# Editing a minibinder against a gammaproteobacterial ankyrin repeat protein

The target is an ankyrin repeat domain-containing protein from Gammaproteobacteria.

Target sequence: MNKTVKSEKKKGAERRQPSVTDEWWSDERIRTFLSLESSAHDAPDFHILSKAYRGMVPEAFARFINFFVADGRNINEKNYHGETILKIVSEHKNSGEYAEILKQAGAEK

Starting binder: GILTVELDGADKDQTFMAIFLAADAALDKLLEEGLEEASFELQIDGKTYRVTYEREDDELFSTISVDGESLRYEVQYHDPPIDPKYIDAFIQ

Computed backbone of the complex, before any changes:
């Protein structure tokens, strides 16, 4: 993830932030994403993929994809615009690790 | 707008998921509706978590707070969006 930590505009405005470190994710936390329900319809596997992509660092995402595929879910399910998760992720310039994880698991645009 | 959700008896992973989902929804609303600011508030086991997204020109900032302690950081709203370490910092 290539985000700027501690906003460029924070000098002098905030004294100190809480301790911030990358935390290794338990399998239990990763599996929590597999139980997410789509609010409207119909693309339950795409919905889960989209939330995992948005909420996980690449290491956790790779483990999530392994669980996702092992559960027999459809990595190529399309959203209501006809798009797969790989198509969407491929359009984001800072998401190359996620795109590679998806491709290795059989994702298509 | 503020989204308020109340949850009792949550473990750390349920707390993380609740905060993430609310933050993701607030961010989506801000981006989709072109808002200058969107926020949500959660009450989990007696603690109040608040996340605010603010647009400032071409930049997007998030402020996460718990019971008066806060952290502000820049978010790129066209990239993978919510750095979980910032959520985890407040759950600890």
């Amino acid at each position: 993830m290539n985000k700027t930590v501690k906003s460029e505009k924070k000098k002098g405005a905030e004294r100190r932030q809480p301790s911030v470190t990358d935390e290794w994710w338990s399998d239990e936390r990763i599996r929590t994403f597999l139980s997410l329900e789509s609010s409207a319809h119909d693309a339950p596997d795409f919905h889960i993929l989209s939330k995992a992509y948005r909420g996980m660092v690449p290491e956790a995402f790779a483990r999530f994809i392994n669980f996702f595929v092992a559960d027999g879910r459809n990595i190529n399910e399309k959203n209501y615009h006809g798009e797969t998760i790989l198509k969407i992720v491929s359009e984001h310039k800072n998401s190359g690790e996620y795109a590679e994880i998806l491709k290795q698991a059989g994702a298509e645009k | 707008g503020i989204l308020t959700v109340e949850l009792d008896g949550a473990d750390k992973d349920q707390t993380f998921m609740a905060i993430f989902l609310a933050a993701d929804a607030a961010l989506d609303k801000l981006l989709e509706e072109g808002l200058e600011e969107a926020s949500f508030e959660l009450q989990i086991d007696g603690k109040t978590y608040r996340v605010t997204y603010e647009r400032e020109d071409d930049e997007l900032f998030s402020t996460i707070s718990v019971d008066g302690e806060s952290l502000r950081y820049e978010v790129q709203y066209h990239d993978p969006p919510i750095d979980p370490k910032y959520i985890d910092a407040f759950i600890q």

Every structure and outcome here is computed, and no binding has been measured.

## Design 1

With binder aspartate 79 changed to tryptophan and proline 84 to valine, the predicted binding matches that of the reference (the best design so far, here the starting binder). The binder repositions, and Trp79 trades a hydrogen bond to target Asn94 for one to the Tyr53 backbone, while lying against target Tyr53 and Tyr98. Val84 keeps target Trp25 but loses Val57. Gains and losses may cancel, and neither edit is kept.

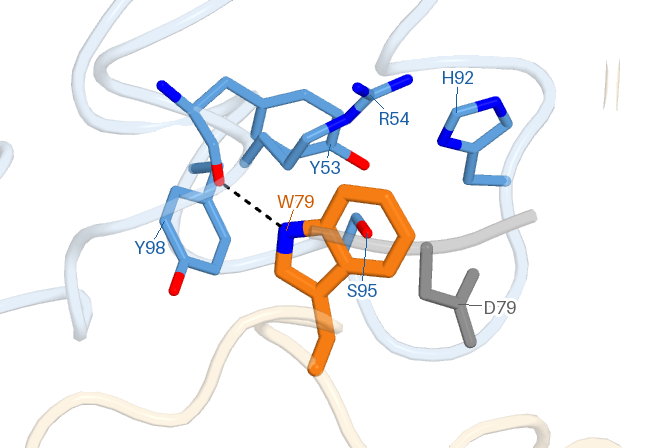
Aspartate 79 to tryptophan near target Tyr53 and Tyr98, with the old binder overlaid on the new pose, the old side chain gray, the new one orange and target residues blue. These views use one predicted model apiece and draw its polar contacts as dashes; the description keeps to bonds found in a majority of the models.

## Design 2

The variant with leucine 71 to phenylalanine and aspartate 88 to asparagine will presumably bind on par with the reference. Phe71 retains target Pro18 but loses Gln17. Asn88 replaces a salt bridge to target Arg29 with a hydrogen bond and removes a negative charge near target Glu23, plausibly an even trade. The reference stands.

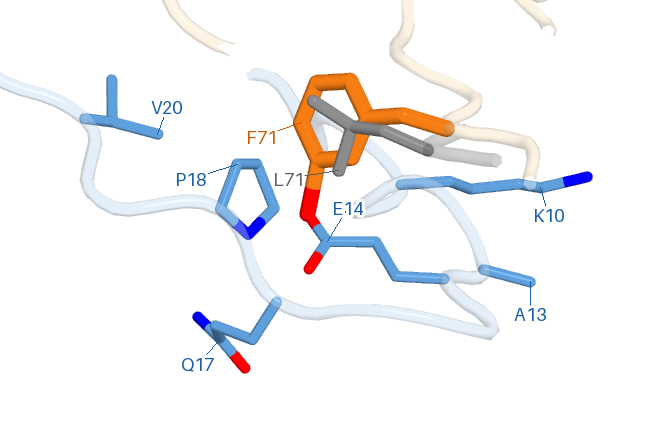
Leucine 71 to phenylalanine near target Gln17, Pro18 and Val20.

## Design 3

Once aspartate 13 becomes proline and tyrosine 86 becomes asparagine, the predicted interaction is undermined. Pro13, in the binder's first helix, gives up the salt bridge to target Arg29. In the second helix, Asn86 meets target Pro18 where tyrosine covered Val20, and the binder moves. Either loss could be responsible, and both edits are dropped.

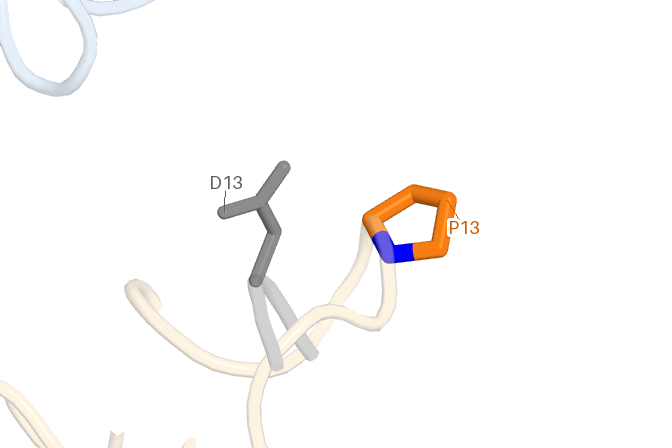
Aspartate 13 to proline, with the old binder overlaid on the new pose and no target residue close enough to draw.

## Design 4

The thing to know about phenylalanine 20 to glutamine with aspartate 24 to glutamate is that the pair greatly weakens predicted binding. In the reference, Phe20 rests against target Phe33, Lys51, Arg54 and Gly55, while Asp24 forms salt bridges with that lysine and arginine. The discarded variant cannot be placed reliably, perhaps because glutamine lacks the nonpolar ring or glutamate holds its charge too far out.

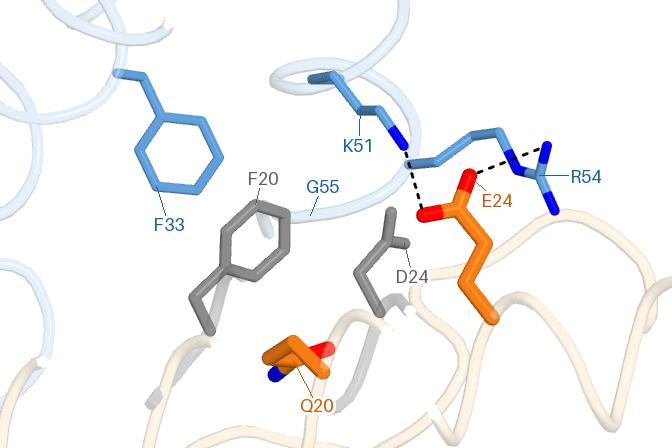
Phenylalanine 20 to glutamine and aspartate 24 to glutamate, with target Phe33, Lys51, Arg54 and Gly55.

## Design 5

For phenylalanine 20 to isoleucine with isoleucine 82 to leucine, the modelled interface binds far worse. No dependable arrangement emerges, and the reference stays. Binder Ile82 only grazes target Arg54, so suspicion falls on position 20, where a branched hydrophobic side chain may be no substitute for a flat ring. The pairing leaves this unproven.

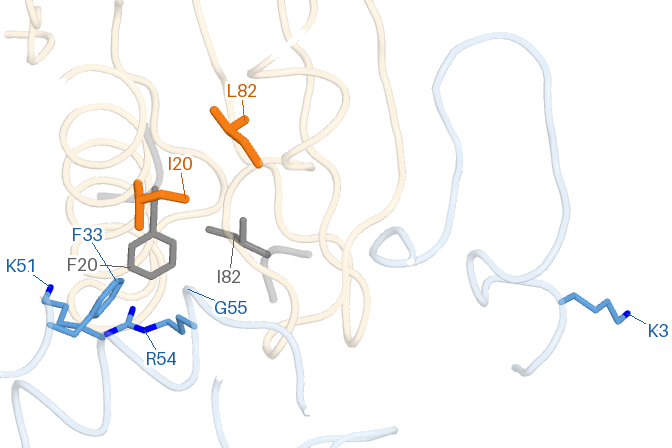
Phenylalanine 20 to isoleucine and isoleucine 82 to leucine, with target Phe33, Lys51 and Arg54.

## Design 6

By the model's reckoning, leucine 71 to proline with arginine 72 to asparagine gives as good a binder as the reference. These strand positions let go of target Gln17 and Pro18 and lose faint contact with Ser7 and Lys9. As the binder resettles, its Glu54 and Glu56 form salt bridges with target Arg15, which may compensate. Neither edit is retained.

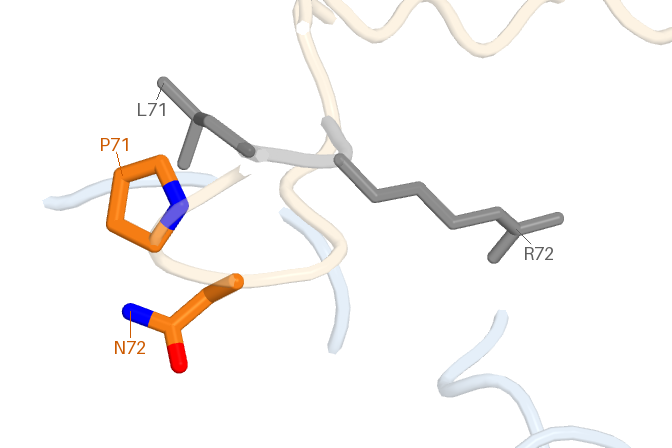
Leucine 71 to proline and arginine 72 to asparagine, with the old binder overlaid on the new pose and no target residue within drawing range.

## Design 7

With aspartate 24 to leucine and proline 81 to leucine in place, the binder appears to underperform the reference badly, and its predicted position is uncertain. Leu24 cannot pair with the positive charges of target Lys51 and Arg54, a likely cost. Binder Pro81 also rests against that arginine, so its replacement may contribute. Both edits are set aside.

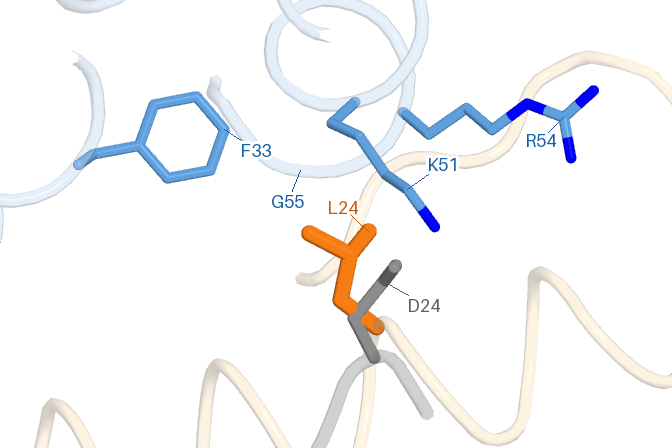
Aspartate 24 to leucine, with target Phe33, Lys51, Arg54 and Gly55.

## Design 8

The variant with aspartate 13 to alanine and phenylalanine 16 to leucine will presumably bind much more weakly than the reference, which stays. Alanine cannot form the salt bridge to target Arg29, and leucine offers less surface than the ring lying against target Trp25, Arg29 and Phe33. Disturbing both neighbours of that arginine may explain why no trustworthy complex is obtained.

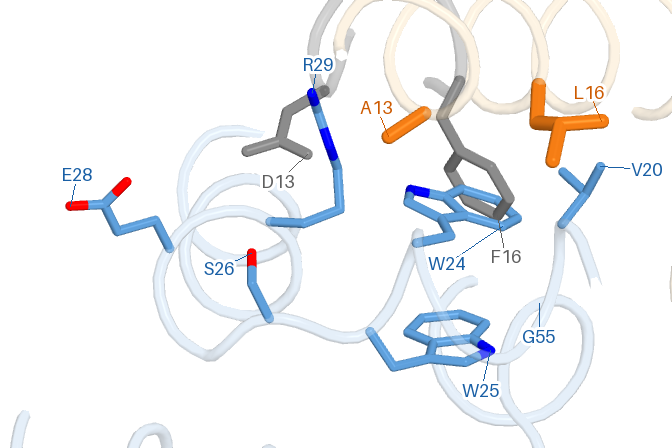
Aspartate 13 to alanine and phenylalanine 16 to leucine near target Trp25 and Arg29.

## Design 9

Once glutamate 56 becomes tryptophan and histidine 78 becomes aspartate, the predicted interaction is strengthened. The strand residue Trp56 touches target Lys6 instead of Lys9. Asp78 brushes the target loop from His92 to Ser95, where Lys93 may favor a negative neighbour. Binder Glu69 also gains contact with target Arg16, and binder Ile82 with target Arg54. The edits share the credit, and this design becomes the reference.

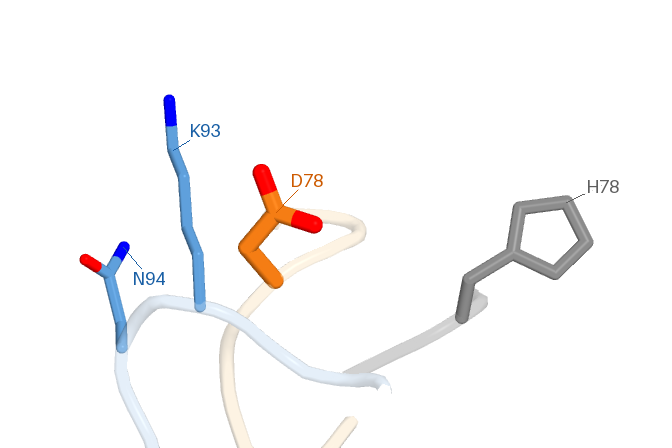
Histidine 78 to aspartate beside target Lys93 and Asn94, with the old binder overlaid on the new pose.

## Design 10

The thing to know about phenylalanine 16 to tryptophan with isoleucine 82 to tryptophan is that together they weaken predicted binding. Trp16 still meets target Trp25, Arg29 and Phe33, but Trp82 loses isoleucine's close fit and backbone hydrogen bond with target Arg54. The added bulk seems to displace the binder, and the edits go no further.

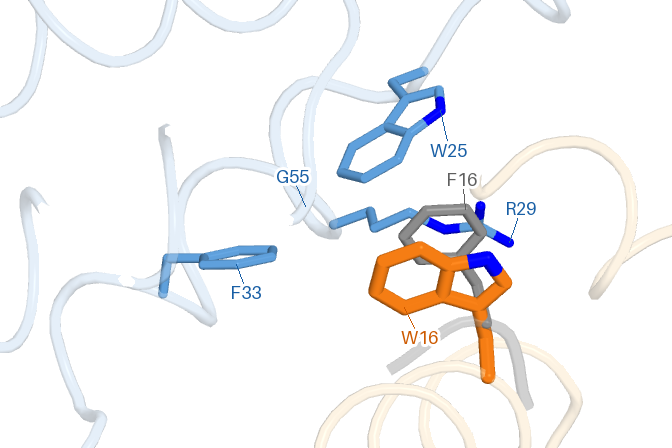
Phenylalanine 16 to tryptophan, with target Trp25, Arg29, Phe33 and Gly55.

## Design 11

For methionine 17 to tyrosine with leucine 27 to glutamine, the computed interface binds far worse, and its geometry is in doubt. The flexible Met17 fits against target Thr32, Phe33 and Leu36, where a rigid ring may not. Binder Leu27 only skims target Arg54, though a polar replacement could also unsettle the binder's own packing. The reference is unchanged.

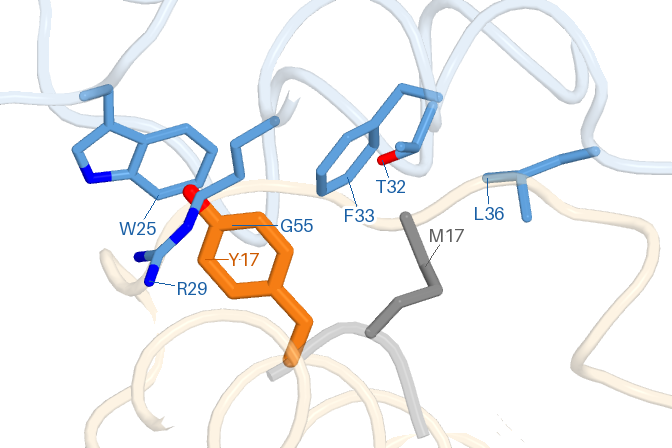
Methionine 17 to tyrosine near target Thr32, Phe33 and Leu36, with the variant overlaid on the earlier design's pose.

## Design 12

By the model's reckoning, proline 80 to alanine with proline 81 to isoleucine makes a stronger binder than the reference. Ile81 takes over the contacts Pro80 made with target Tyr53 and Tyr98, while the Ala80 backbone hydrogen-bonds to target Arg54. Binder Asp79 exchanges its bond to target Asn94 for contact with His92. Removing both prolines may let the loop fit more closely, and the pair is carried forward.

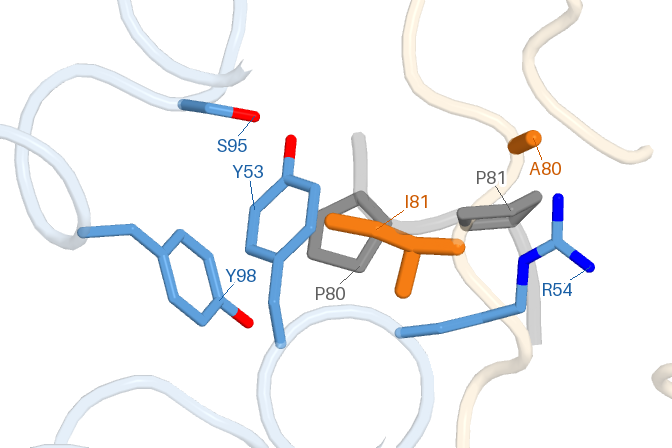
Proline 80 to alanine and proline 81 to isoleucine near target Tyr53, Arg54 and Tyr98, with the old binder overlaid on the new pose.

## Design 13

With phenylalanine 16 to tryptophan and phenylalanine 90 to tyrosine in place, the binder appears to fall far short of the reference. Trp16 keeps the old contacts and adds target Gly55, but Tyr90 leaves target Pro18, and the displaced binder's Lys85 loses target Asp22. Tryptophan 16 has now accompanied two repositioned, poorer designs, which suggests crowding without isolating it. Neither edit is kept.

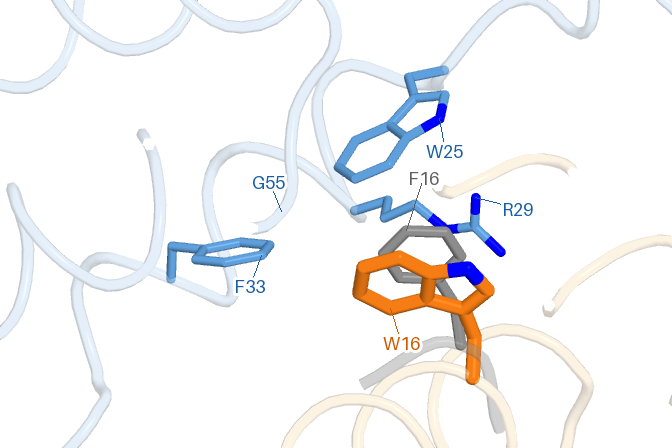
Phenylalanine 16 to tryptophan among target Trp25, Arg29, Phe33 and Gly55.

## Design 14

The variant with arginine 72 to glutamine and lysine 85 to leucine will presumably bind far more weakly than the reference, which stands. Gln72 gains only a faint touch of target Lys10. Lys85 lies along target Val20, Thr21 and Asp22, whereas Leu85 meets only Glu23 as the binder moves. Losing a positive charge beside this acidic loop is a plausible cause.

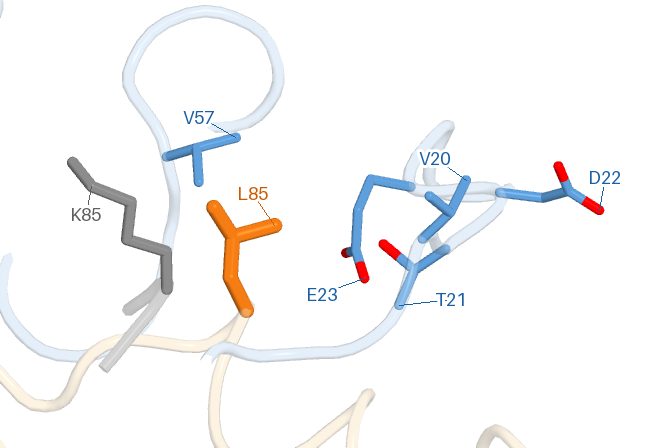
Lysine 85 to leucine beside the target stretch from Val20 to Glu23.

## Design 15

Once aspartate 24 becomes glycine and leucine 27 becomes alanine, the predicted interaction is severely undermined, with no credible placement of the binder. Glycine removes the salt bridges to target Lys51 and Arg54 and may loosen the first helix, while alanine shortens a side chain bordering that arginine. Both edits are discarded.

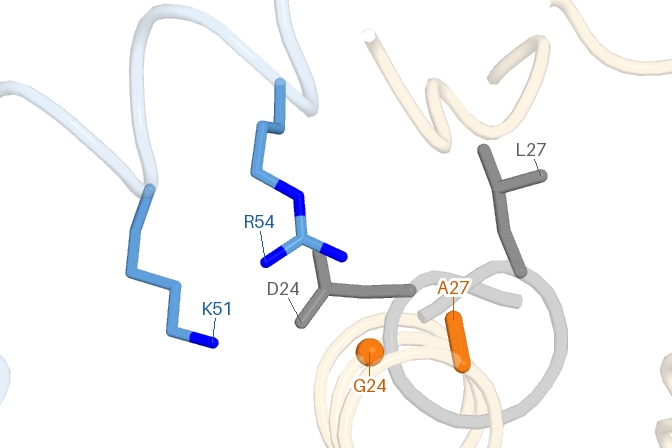
Aspartate 24 to glycine and leucine 27 to alanine, with target Lys51 and Arg54.

## Design 16

The thing to know about tryptophan 56 to glutamate with tyrosine 77 to proline is that the pair strengthens predicted binding. Neither position holds a lasting contact with the target before or after, and binder Ile81 loses target Tyr98 as the binder resettles. The contacts do not explain the gain, though proline might stiffen the binder's loop. This becomes the reference, with the original Glu56 restored.

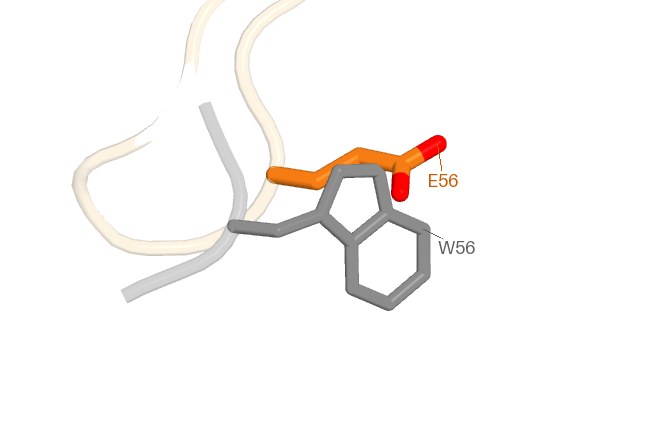
Tryptophan 56 to glutamate, with no target residue near enough to draw.

## Design 17

For glutamate 69 to tryptophan with lysine 85 to glutamine, the modelled interface binds far worse. Position 69 stays clear of the target with either residue. Gln85 abandons target Val20, Thr21 and Asp22 and merely brushes Pro18 and Val57 in a repositioned complex. As with leucine here, the missing charge may matter. The reference is retained.

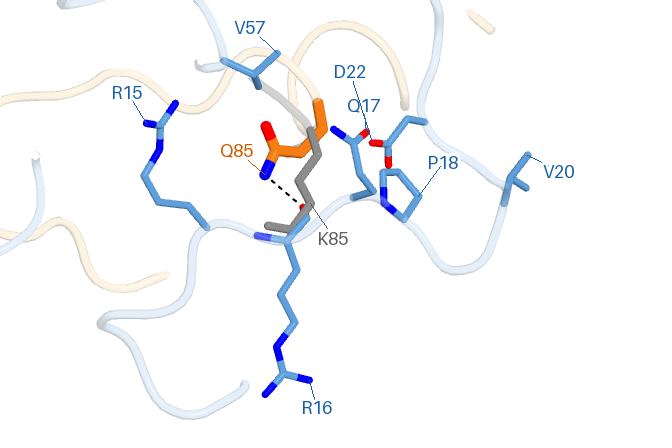
Lysine 85 to glutamine near target Pro18, Val20, Asp22 and Val57.

## What the target wants from a binder

Design 16 is the best overall, with a confidently modelled interface and far better predicted binding than the start. It carries tyrosine 77 to proline, histidine 78 to aspartate, proline 80 to alanine and proline 81 to isoleucine.

Final binder: GILTVELDGADKDQTFMAIFLAADAALDKLLEEGLEEASFELQIDGKTYRVTYEREDDELFSTISVDGESLRYEVQPDDAIIDPKYIDAFIQ

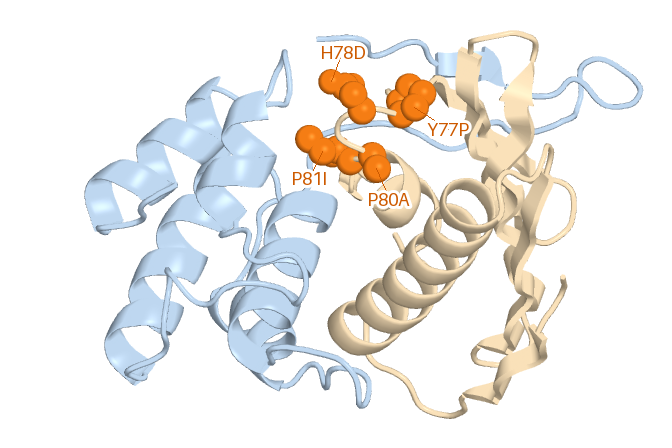
The final complex, with the target pale blue, the binder pale orange and side chains that differ from the start as orange spheres.

Because the edits came in pairs, single-position preferences are inferences. In the binder's first helix, the predictions favor phenylalanines at 16 and 20 and a flexible methionine at 17, covering the target surface around Trp25, Phe33 and Leu36. Aspartates flank them, with Asp13 facing target Arg29, and Asp24 and Asp28 facing target Lys51 and Arg54.

In the binder's loop, the predictions favor Pro77, then Asp78 beside target His92 and Lys93, a small Ala80, and aliphatic Ile81 against target Tyr53. The backbone at binder positions 80 and 82 hydrogen-bonds to target Arg54. In the second helix, a positive Lys85 appears to suit the target loop around Asp22.

The changes to avoid are resizing or removing the rings at binder positions 16 and 20, replacing the aspartates at 13 and 24, adding bulk at 17 or 82, and neutralizing Lys85. Binder positions 71, 79, 84 and 88 appear more forgiving, although the edits tried there bring no predicted gain.